The target was bacterial 2-amino-4-hydroxy-6-hydroxymethyldihydropteridine pyrophosphokinase.

Target sequence: MNKIFLGLGSNVGDRLTNLNRAIKILSDKIQILKVSKIYETKPIGVENQPDFLNMAVMGQTELDHLSLFEFVKNVEKQVGRVYRYRWGPREIDIDILFYNDLIYKSKALEIPHPRLHERDFVLKPLMDLDPDFIHPVFKKSIRELYEELK

Starting minibinder: QKSSSGTIYYGLSIPMPDGGVLFLLVAAHPEDLEKMKVYRASPKYDDISDEEVERLALEAVRKEQ

Predicted complex (target, then binder):
């Protein structure tokens, strides 16, 4: 079993229903151990969009990191993610934040997520889950990263 | 859909007597908690009644206020 952290976000439609559906489908291949609080946050970027609901989940899976990525993308499709325009609102986003102490980089997938340490809407949910978890690149806890973000 | 309407959203991890965890997502209005909407986010505990799930959610939300 591999320890994982996933970030979830939704800013269109019934945002809470979208998060719930995502979590239920994720449970087909992920043993969910804990869910974070839900945070309402403003979208990133120059375009006006509805506010996000953001959360994170911590769990365990037998999937390797590549199979997990494919599974997560399939879950996004099942919840009904529809392409609108490149900065448009989304029913669901699911990001792999950590896979264990793995450091992995390819064109399609980077683990740990390359920007999590810059994003309060990611670090806050991670604080709910495991504030003492160590980022394998920075060798800092989630708590330390959150305190440094300002 | 915005929290400016007074809706507060919760992700709840509720310890259960068998050692497992019930996960709930909740949309609540603080002035009328009896009208909160509760979503079961875990595949386990489908045999617990909606009434009991709502009671557990209400208890957990009140503790966070």
């Amino acid at each position: 079993m591999n320890k994982i952290f996933l970030g979830l976000g939704s800013n269109v439609g019934d945002r809470l229903t979208n998060l719930n559906r995502a979590i239920k489908i994720l449970s087909d291949k992920i043993q969910i151990l804990k869910v974070s609080k839900i945070y309402e946050t403003k979208p990133i970027g120059v375009e006006n969009q509805p506010d996000f609901l953001n959360m994170a989940v911590m769990g365990q899976t037998e999937l390797d990191h590549l199979s997990l990525f494919e599974f997560v993308k399939n879950v996004e499709k099942q919840v009904g993610r529809v392409y609108r325009y490149r900065w448009g609102p989304r029913e669901i986003d699911i990001d792999i934040l950590f896979y264990n102490d793995l450091i992995y980089k390819s064109k399609a997938l980077e683990i740990p997520h390359p920007r999590l340490h810059e994003r309060d809407f990611v670090l806050k949910p991670l604080m709910d889950l495991d504030p003492d978890f160590i980022h394998p690149v920075f060798k800092k806890s989630i708590r330390e990263l959150y305190e440094e973000l300002k | 859909q915005k929290s400016s309407s007074g809706t507060i959203y919760y992700g709840l991890s509720i310890p259960m007597p068998d050692g497992g965890v019930l996960f709930l997502l909740v949309a609540a209005h603080p002035e009328d908690l009896e009208k909160m909407k509760v979503y079961r986010a875990s595949p386990k505990y489908d045999d617990i009644s909606d009434e009991e799930v709502e009671r557990l959610a209400l208890e957990a939300v009140r503790k966070e206020q």

All structures and binding effects here were computed, not measured.

The first mutant, Tyr10Gly/Phe23Val/Tyr39Val, was predicted to perform worse than the reference (the best design so far, initially the starting binder). On the binder's second strand, Phe23 had covered target Ile32, Leu33, Lys34 and Val35, whereas valine reached only Val35. The other edited positions kept their contacts, although binder Tyr9 lost target Leu16. Reduced hydrophobic coverage was a plausible cause, but no edit was isolated.

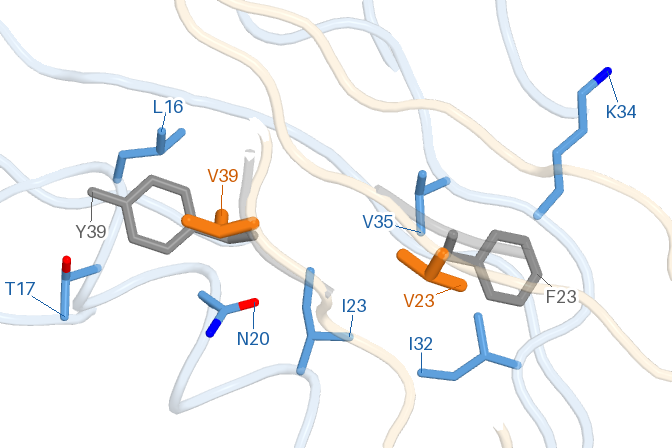
Phe23Val and Tyr39Val near target Leu16, Asn20, Ile32 and Val35, with old side chains gray, new ones orange and target residues blue. Here and below, any dashes link polar atoms that lie close in one sampled model; the text counts only contacts that most of the models share.

Tyr39Asp lowered predicted binding. The tyrosine, on the binder's third strand, had rested against target Leu16 and Asn20, and aspartate kept only Asn20. A short, charged side chain probably made a poor partner for the leucine.

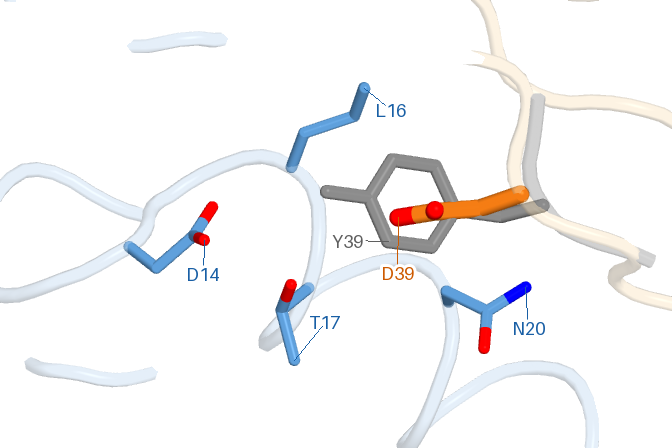
Tyr39Asp beside target Asp14, Leu16, Thr17 and Asn20.

Ser42Thr versus the reference: predicted equivalent. This binder loop position gave up a glancing contact with target Lys24, while binder Pro43 gained packing against that lysine and binder Asp46 formed a salt bridge to it. These brought no net benefit, and the reference stayed unchanged.

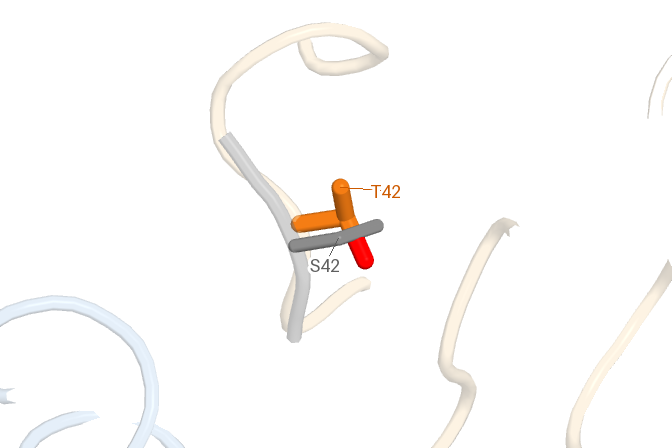
Ser42Thr, with no target residue near enough to draw.

Bottom line on Phe23Glu: much poorer predicted binding. The binder could no longer be placed reliably on the target. Replacing the ring that lay across target Ile32 through Val35 probably both removed packing and pushed a charge against nonpolar surface.

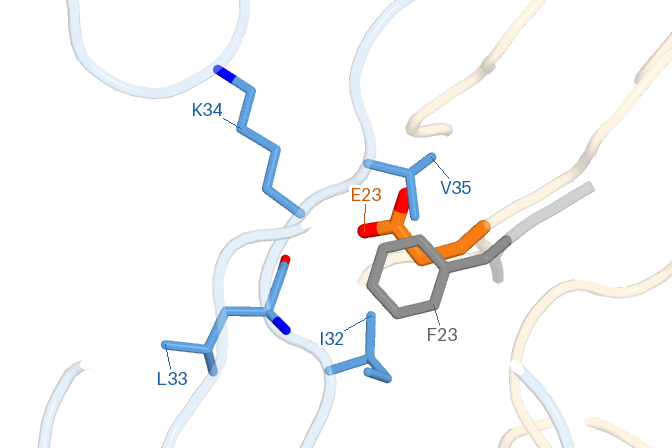
Phe23Glu with target Ile32, Leu33, Lys34 and Val35.

With Tyr9Ile, the binder was expected to grip the target far less well. Tyr9, on its first strand, had spanned target Leu16, Ile38 and Leu53, and the mutant's binding position was uncertain. Since isoleucine is also hydrophobic, the ring's reach or flat shape seemed to matter.

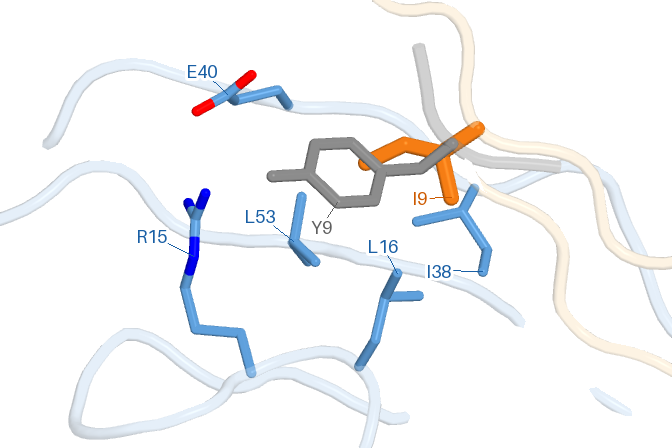
Tyr9Ile with target Leu16, Ile38 and Leu53.

The modelled complex bearing Glu64Leu was likely looser than the reference. Glu64, on the binder's helix, had brushed target Lys37, while leucine made no lasting contact. A lost charge attraction may have contributed, though the original contact was marginal.

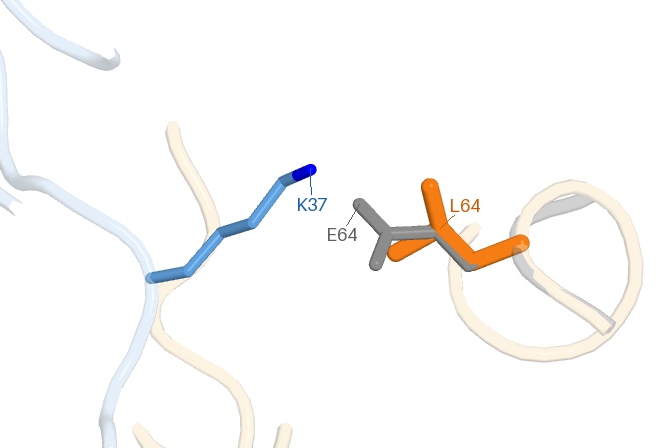
Glu64Leu near target Lys37.

Against the target, the Gly11Tyr mutant was predicted to perform far worse than the reference. Gly11, on the binder's first strand, had lightly touched target Val35, Ser36, Lys37 and Ile38. No dependable complex emerged with tyrosine, suggesting that this close approach left no room for a large ring.

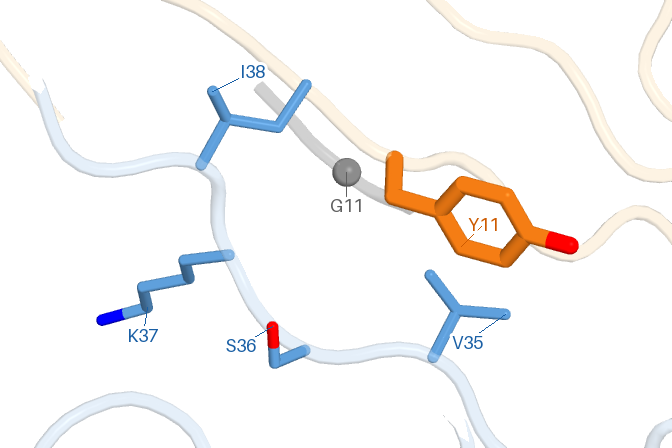
Gly11Tyr with target Val35, Ser36, Lys37 and Ile38.

Leu25Ala sharply lowered computed binding. From the binder's second strand, Leu25 had nestled among target Leu16, Leu19, Asn20, Ile23, Ile38 and Met55. Alanine gave no convincing bound arrangement, probably because its methyl group could not fill this largely hydrophobic pocket.

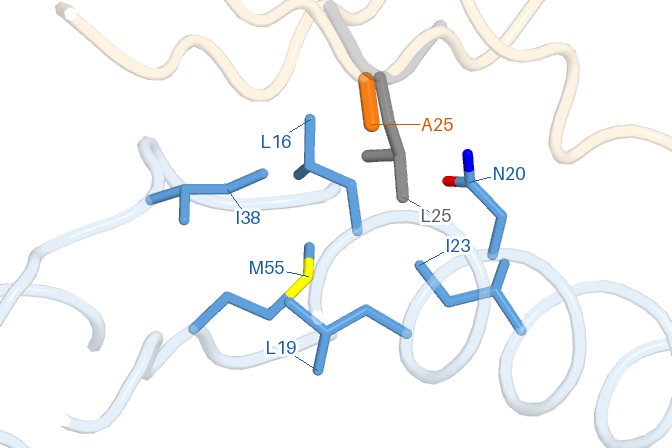
Leu25Ala among target Leu16, Leu19, Ile23, Ile38 and Met55.

Lys2Ser/Ala41Val/Ala60Glu versus the reference: predicted far worse. Binder position 2 lost faint contacts with target Glu40 and Asp51, and position 60 had no stable contact either way. In the binder's loop, Val41 still met target Ile23, but binder Leu25 no longer did. Valine may have crowded the leucine away, although the combined edits left the cause open. A new hydrogen bond from binder Tyr39 to target Thr17 did not compensate.

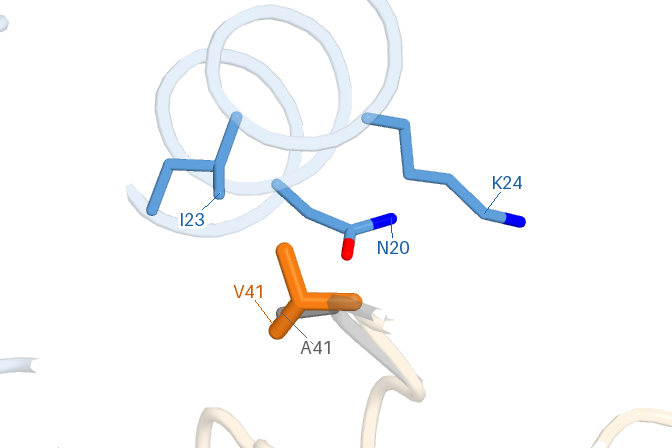
Ala41Val beside target Asn20, Ile23 and Lys24.

Bottom line on Leu25Tyr: much poorer predicted binding. The mutant found no reliable placement. The pocket around target Leu19, Ile23 and Met55 probably could not accept a larger ring with a polar tip, which, together with the alanine result, suggested a narrow size preference.

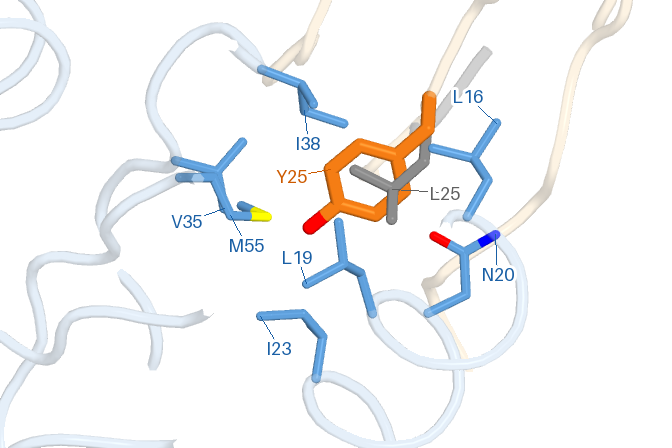
Leu25Tyr among target Leu16, Leu19, Ile23, Val35 and Met55.

With Tyr39His/Ser42Thr/Pro43Ser, the binder was expected to grip the target better, and this mutant became the reference. His39 preserved the packing against target Leu16 and Asn20. Thr42 skimmed target Lys24, Ser27 and Ile32, while Ser43 traded proline's packing against Ser27 for a light touch on Lys24. Binder Ala41 gained a hydrogen bond to target Lys24, backbone to backbone. Removing proline may have let the loop settle, but only Ser42Thr had been tested alone, and it had been neutral.

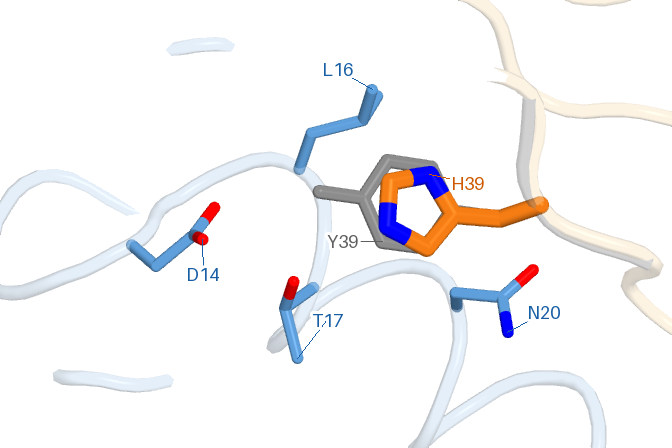
Tyr39His beside target Asp14, Leu16, Thr17 and Asn20.

The modelled complex bearing Thr42Met was likely looser than the new reference. Methionine grazed only target Lys24, losing Ser27 and Ile32, and the backbone bond from binder Ala41 to that lysine disappeared. The loop apparently suited a small hydroxyl-bearing residue better than a long side chain.

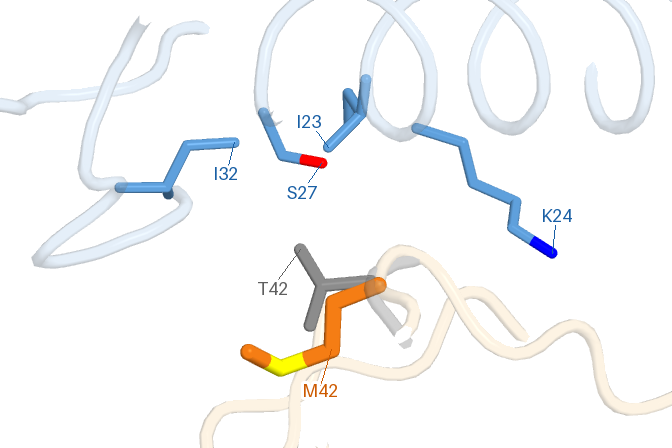
Thr42Met near target Ile23, Lys24, Ser27 and Ile32.

The Lys2Gln/Tyr9His/Leu25Phe mutant was predicted to perform far worse than the reference. Its position on the target was unresolved. Binder Lys2 had only brushed target Glu40, whereas binder Tyr9 and Leu25 had both pressed against target Leu16 and Ile38. A smaller, more polar ring at 9 and extra bulk at 25 were thus the likelier causes, though neither was isolated.

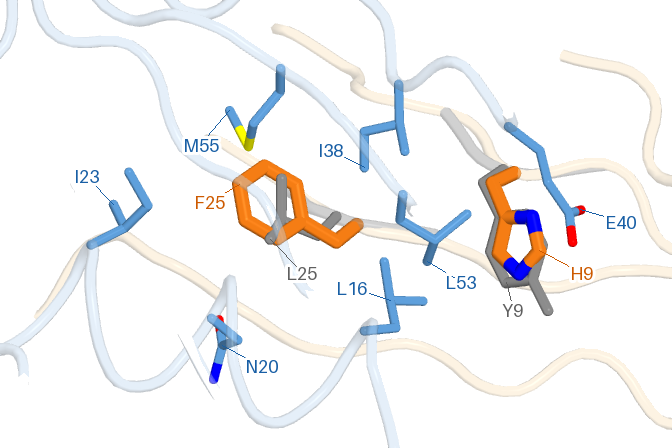
Leu25Phe and Tyr9His with target Leu16, Ile23, Ile38, Leu53 and Met55.

Ser4Gly/Tyr9Gln/Leu25Lys greatly lowered computed binding. No trustworthy complex formed. Binder Ser4 had made only slight contact with target Glu40 and Asp51, but the other edits put polar and charged groups at positions that had faced the target's hydrophobic patch. Burying them would probably have been costly.

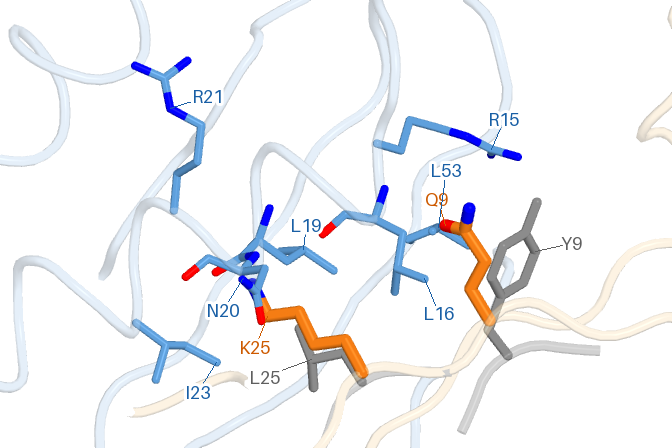
Leu25Lys and Tyr9Gln, overlaid on the reference pose, with target Leu16, Leu19, Ile23 and Leu53.

Ala41Val alone versus the reference: predicted far worse. Valine kept contact with target Ile23 but lost alanine's backbone hydrogen bonds to target Asn20 and Lys24. Binder Leu25 again parted from target Ile23. This edit was therefore enough to reproduce the packing loss of the earlier triple mutant, probably because a branched side chain wedged the loop away from the target helix.

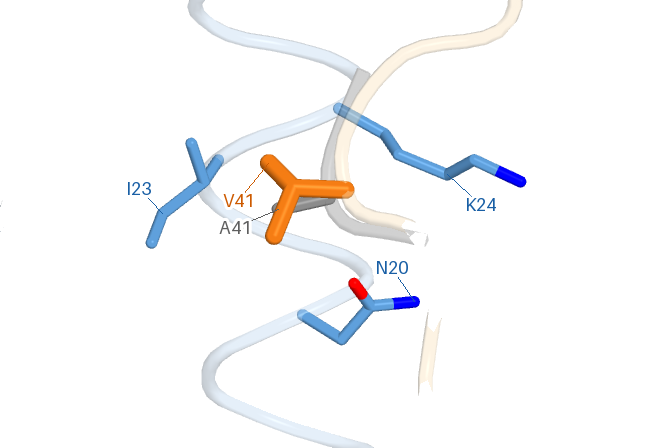
Ala41Val with target Asn20, Ile23 and Lys24.

Bottom line on Gln1Ile/Tyr10Trp/Arg40Ala: poorer predicted binding. Ile1 gained packing against target Tyr39, and Trp10, like the tyrosine before it, scarcely reached target Ile38. Binder His39 picked up target Thr17, and binder Asp46 formed a salt bridge with target Lys24. However, binder positions 40 and 41 lost backbone hydrogen bonds to target Asn20 and Lys24 respectively, and binder Tyr9 lost target Leu16. The central losses seemed to outweigh the peripheral gains, with no single edit clearly responsible.

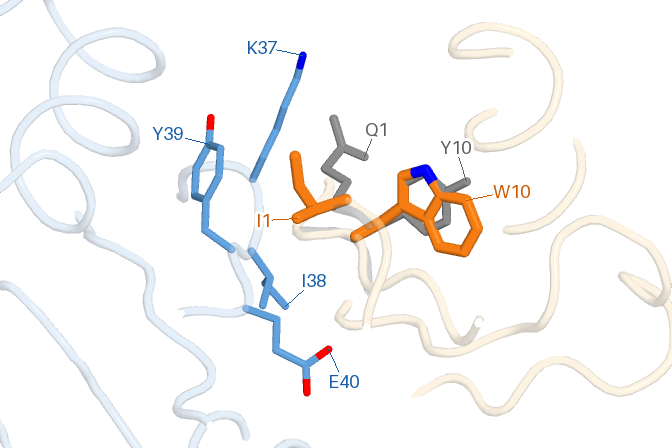
Gln1Ile and Tyr10Trp near target Lys37, Ile38, Tyr39 and Glu40.

With Ile8Glu/His39Glu/Ala41Val, the binder was expected to grip the target far less well. Position 8 made no persistent contact before or after. Glu39 hydrogen-bonded to target Thr17 and Asn20, but left target Leu16 and sat near the like charge of target Asp14. Binder Tyr9 also lost Leu16. Val41 again lacked the backbone bonds, and binder Leu25 lost target Ile23. Given its effect alone, the valine could have explained much of the drop.

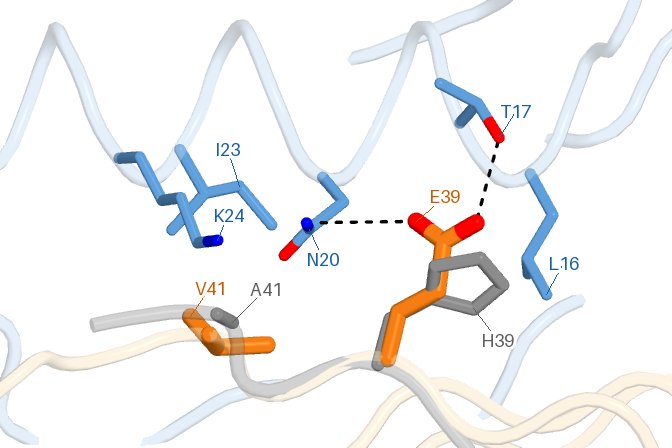
His39Glu and Ala41Val with target Leu16, Thr17, Asn20, Ile23 and Lys24.

The modelled complex bearing Leu58Ile was likely tighter than the reference, and the edit was carried forward. Neither side chain at this binder helix position made sustained contact with the target, but binder Glu64 gained a salt bridge to target Lys37. A small shift of the helix could have explained this, consistent with the cost of Glu64Leu, though the link was indirect.

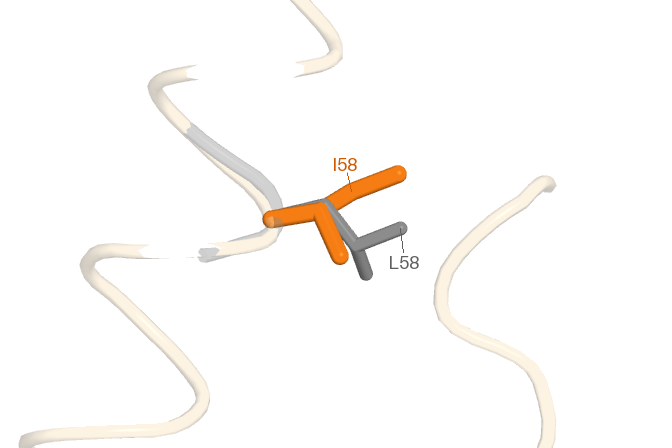
Leu58Ile, with no target residue near enough to draw.

Against the target, the Ser13Asn mutant was predicted to perform better than the reference, and it was kept. On the binder's first strand, asparagine retained serine's hydrogen bond to the backbone of target Val35 and added packing against target Lys34 and Val35. Its extra length apparently extended the contact without sacrificing the polar interaction.

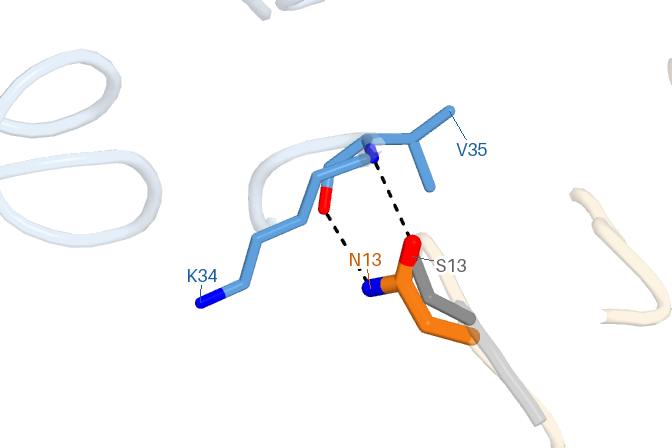
Ser13Asn beside target Lys34 and Val35.

The best design overall carried Ser13Asn, Tyr39His, Ser42Thr, Pro43Ser and Leu58Ile. It was predicted to bind far better than the starting binder, with a confidently modelled interface in which binder Thr42 now lay against target Ile32.

Final sequence: QKSSSGTIYYGLNIPMPDGGVLFLLVAAHPEDLEKMKVHRATSKYDDISDEEVERLAIEAVRKEQ

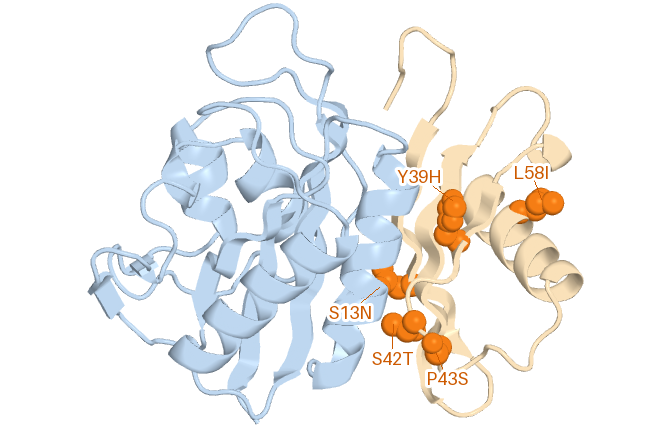
The whole final complex, with the target pale blue, the binder pale orange and side chains that differ from the start as orange spheres.

For this target, the predictions favored a binder with closely fitted hydrophobic anchors: tyrosine at 9 over target Leu16, Ile38 and Leu53, phenylalanine at 23 across target Ile32 through Val35, and leucine at 25 in the pocket beside target Ile23 and Met55. They favored very small residues where the chains came close, namely binder Gly11 and Ala41, along with backbone hydrogen bonds from binder positions 40 and 41 to the target helix. Around this core, they preferred asparagine at 13, a ring such as histidine at 39, serine or threonine at 42, isoleucine at 58, and glutamate at 64 facing target Lys37. Serine at 43 was supported only in combination. They disfavored resizing or charging the anchors, placing an acid at 39, and adding substantial bulk at 11 or 42, or even a valine at 41.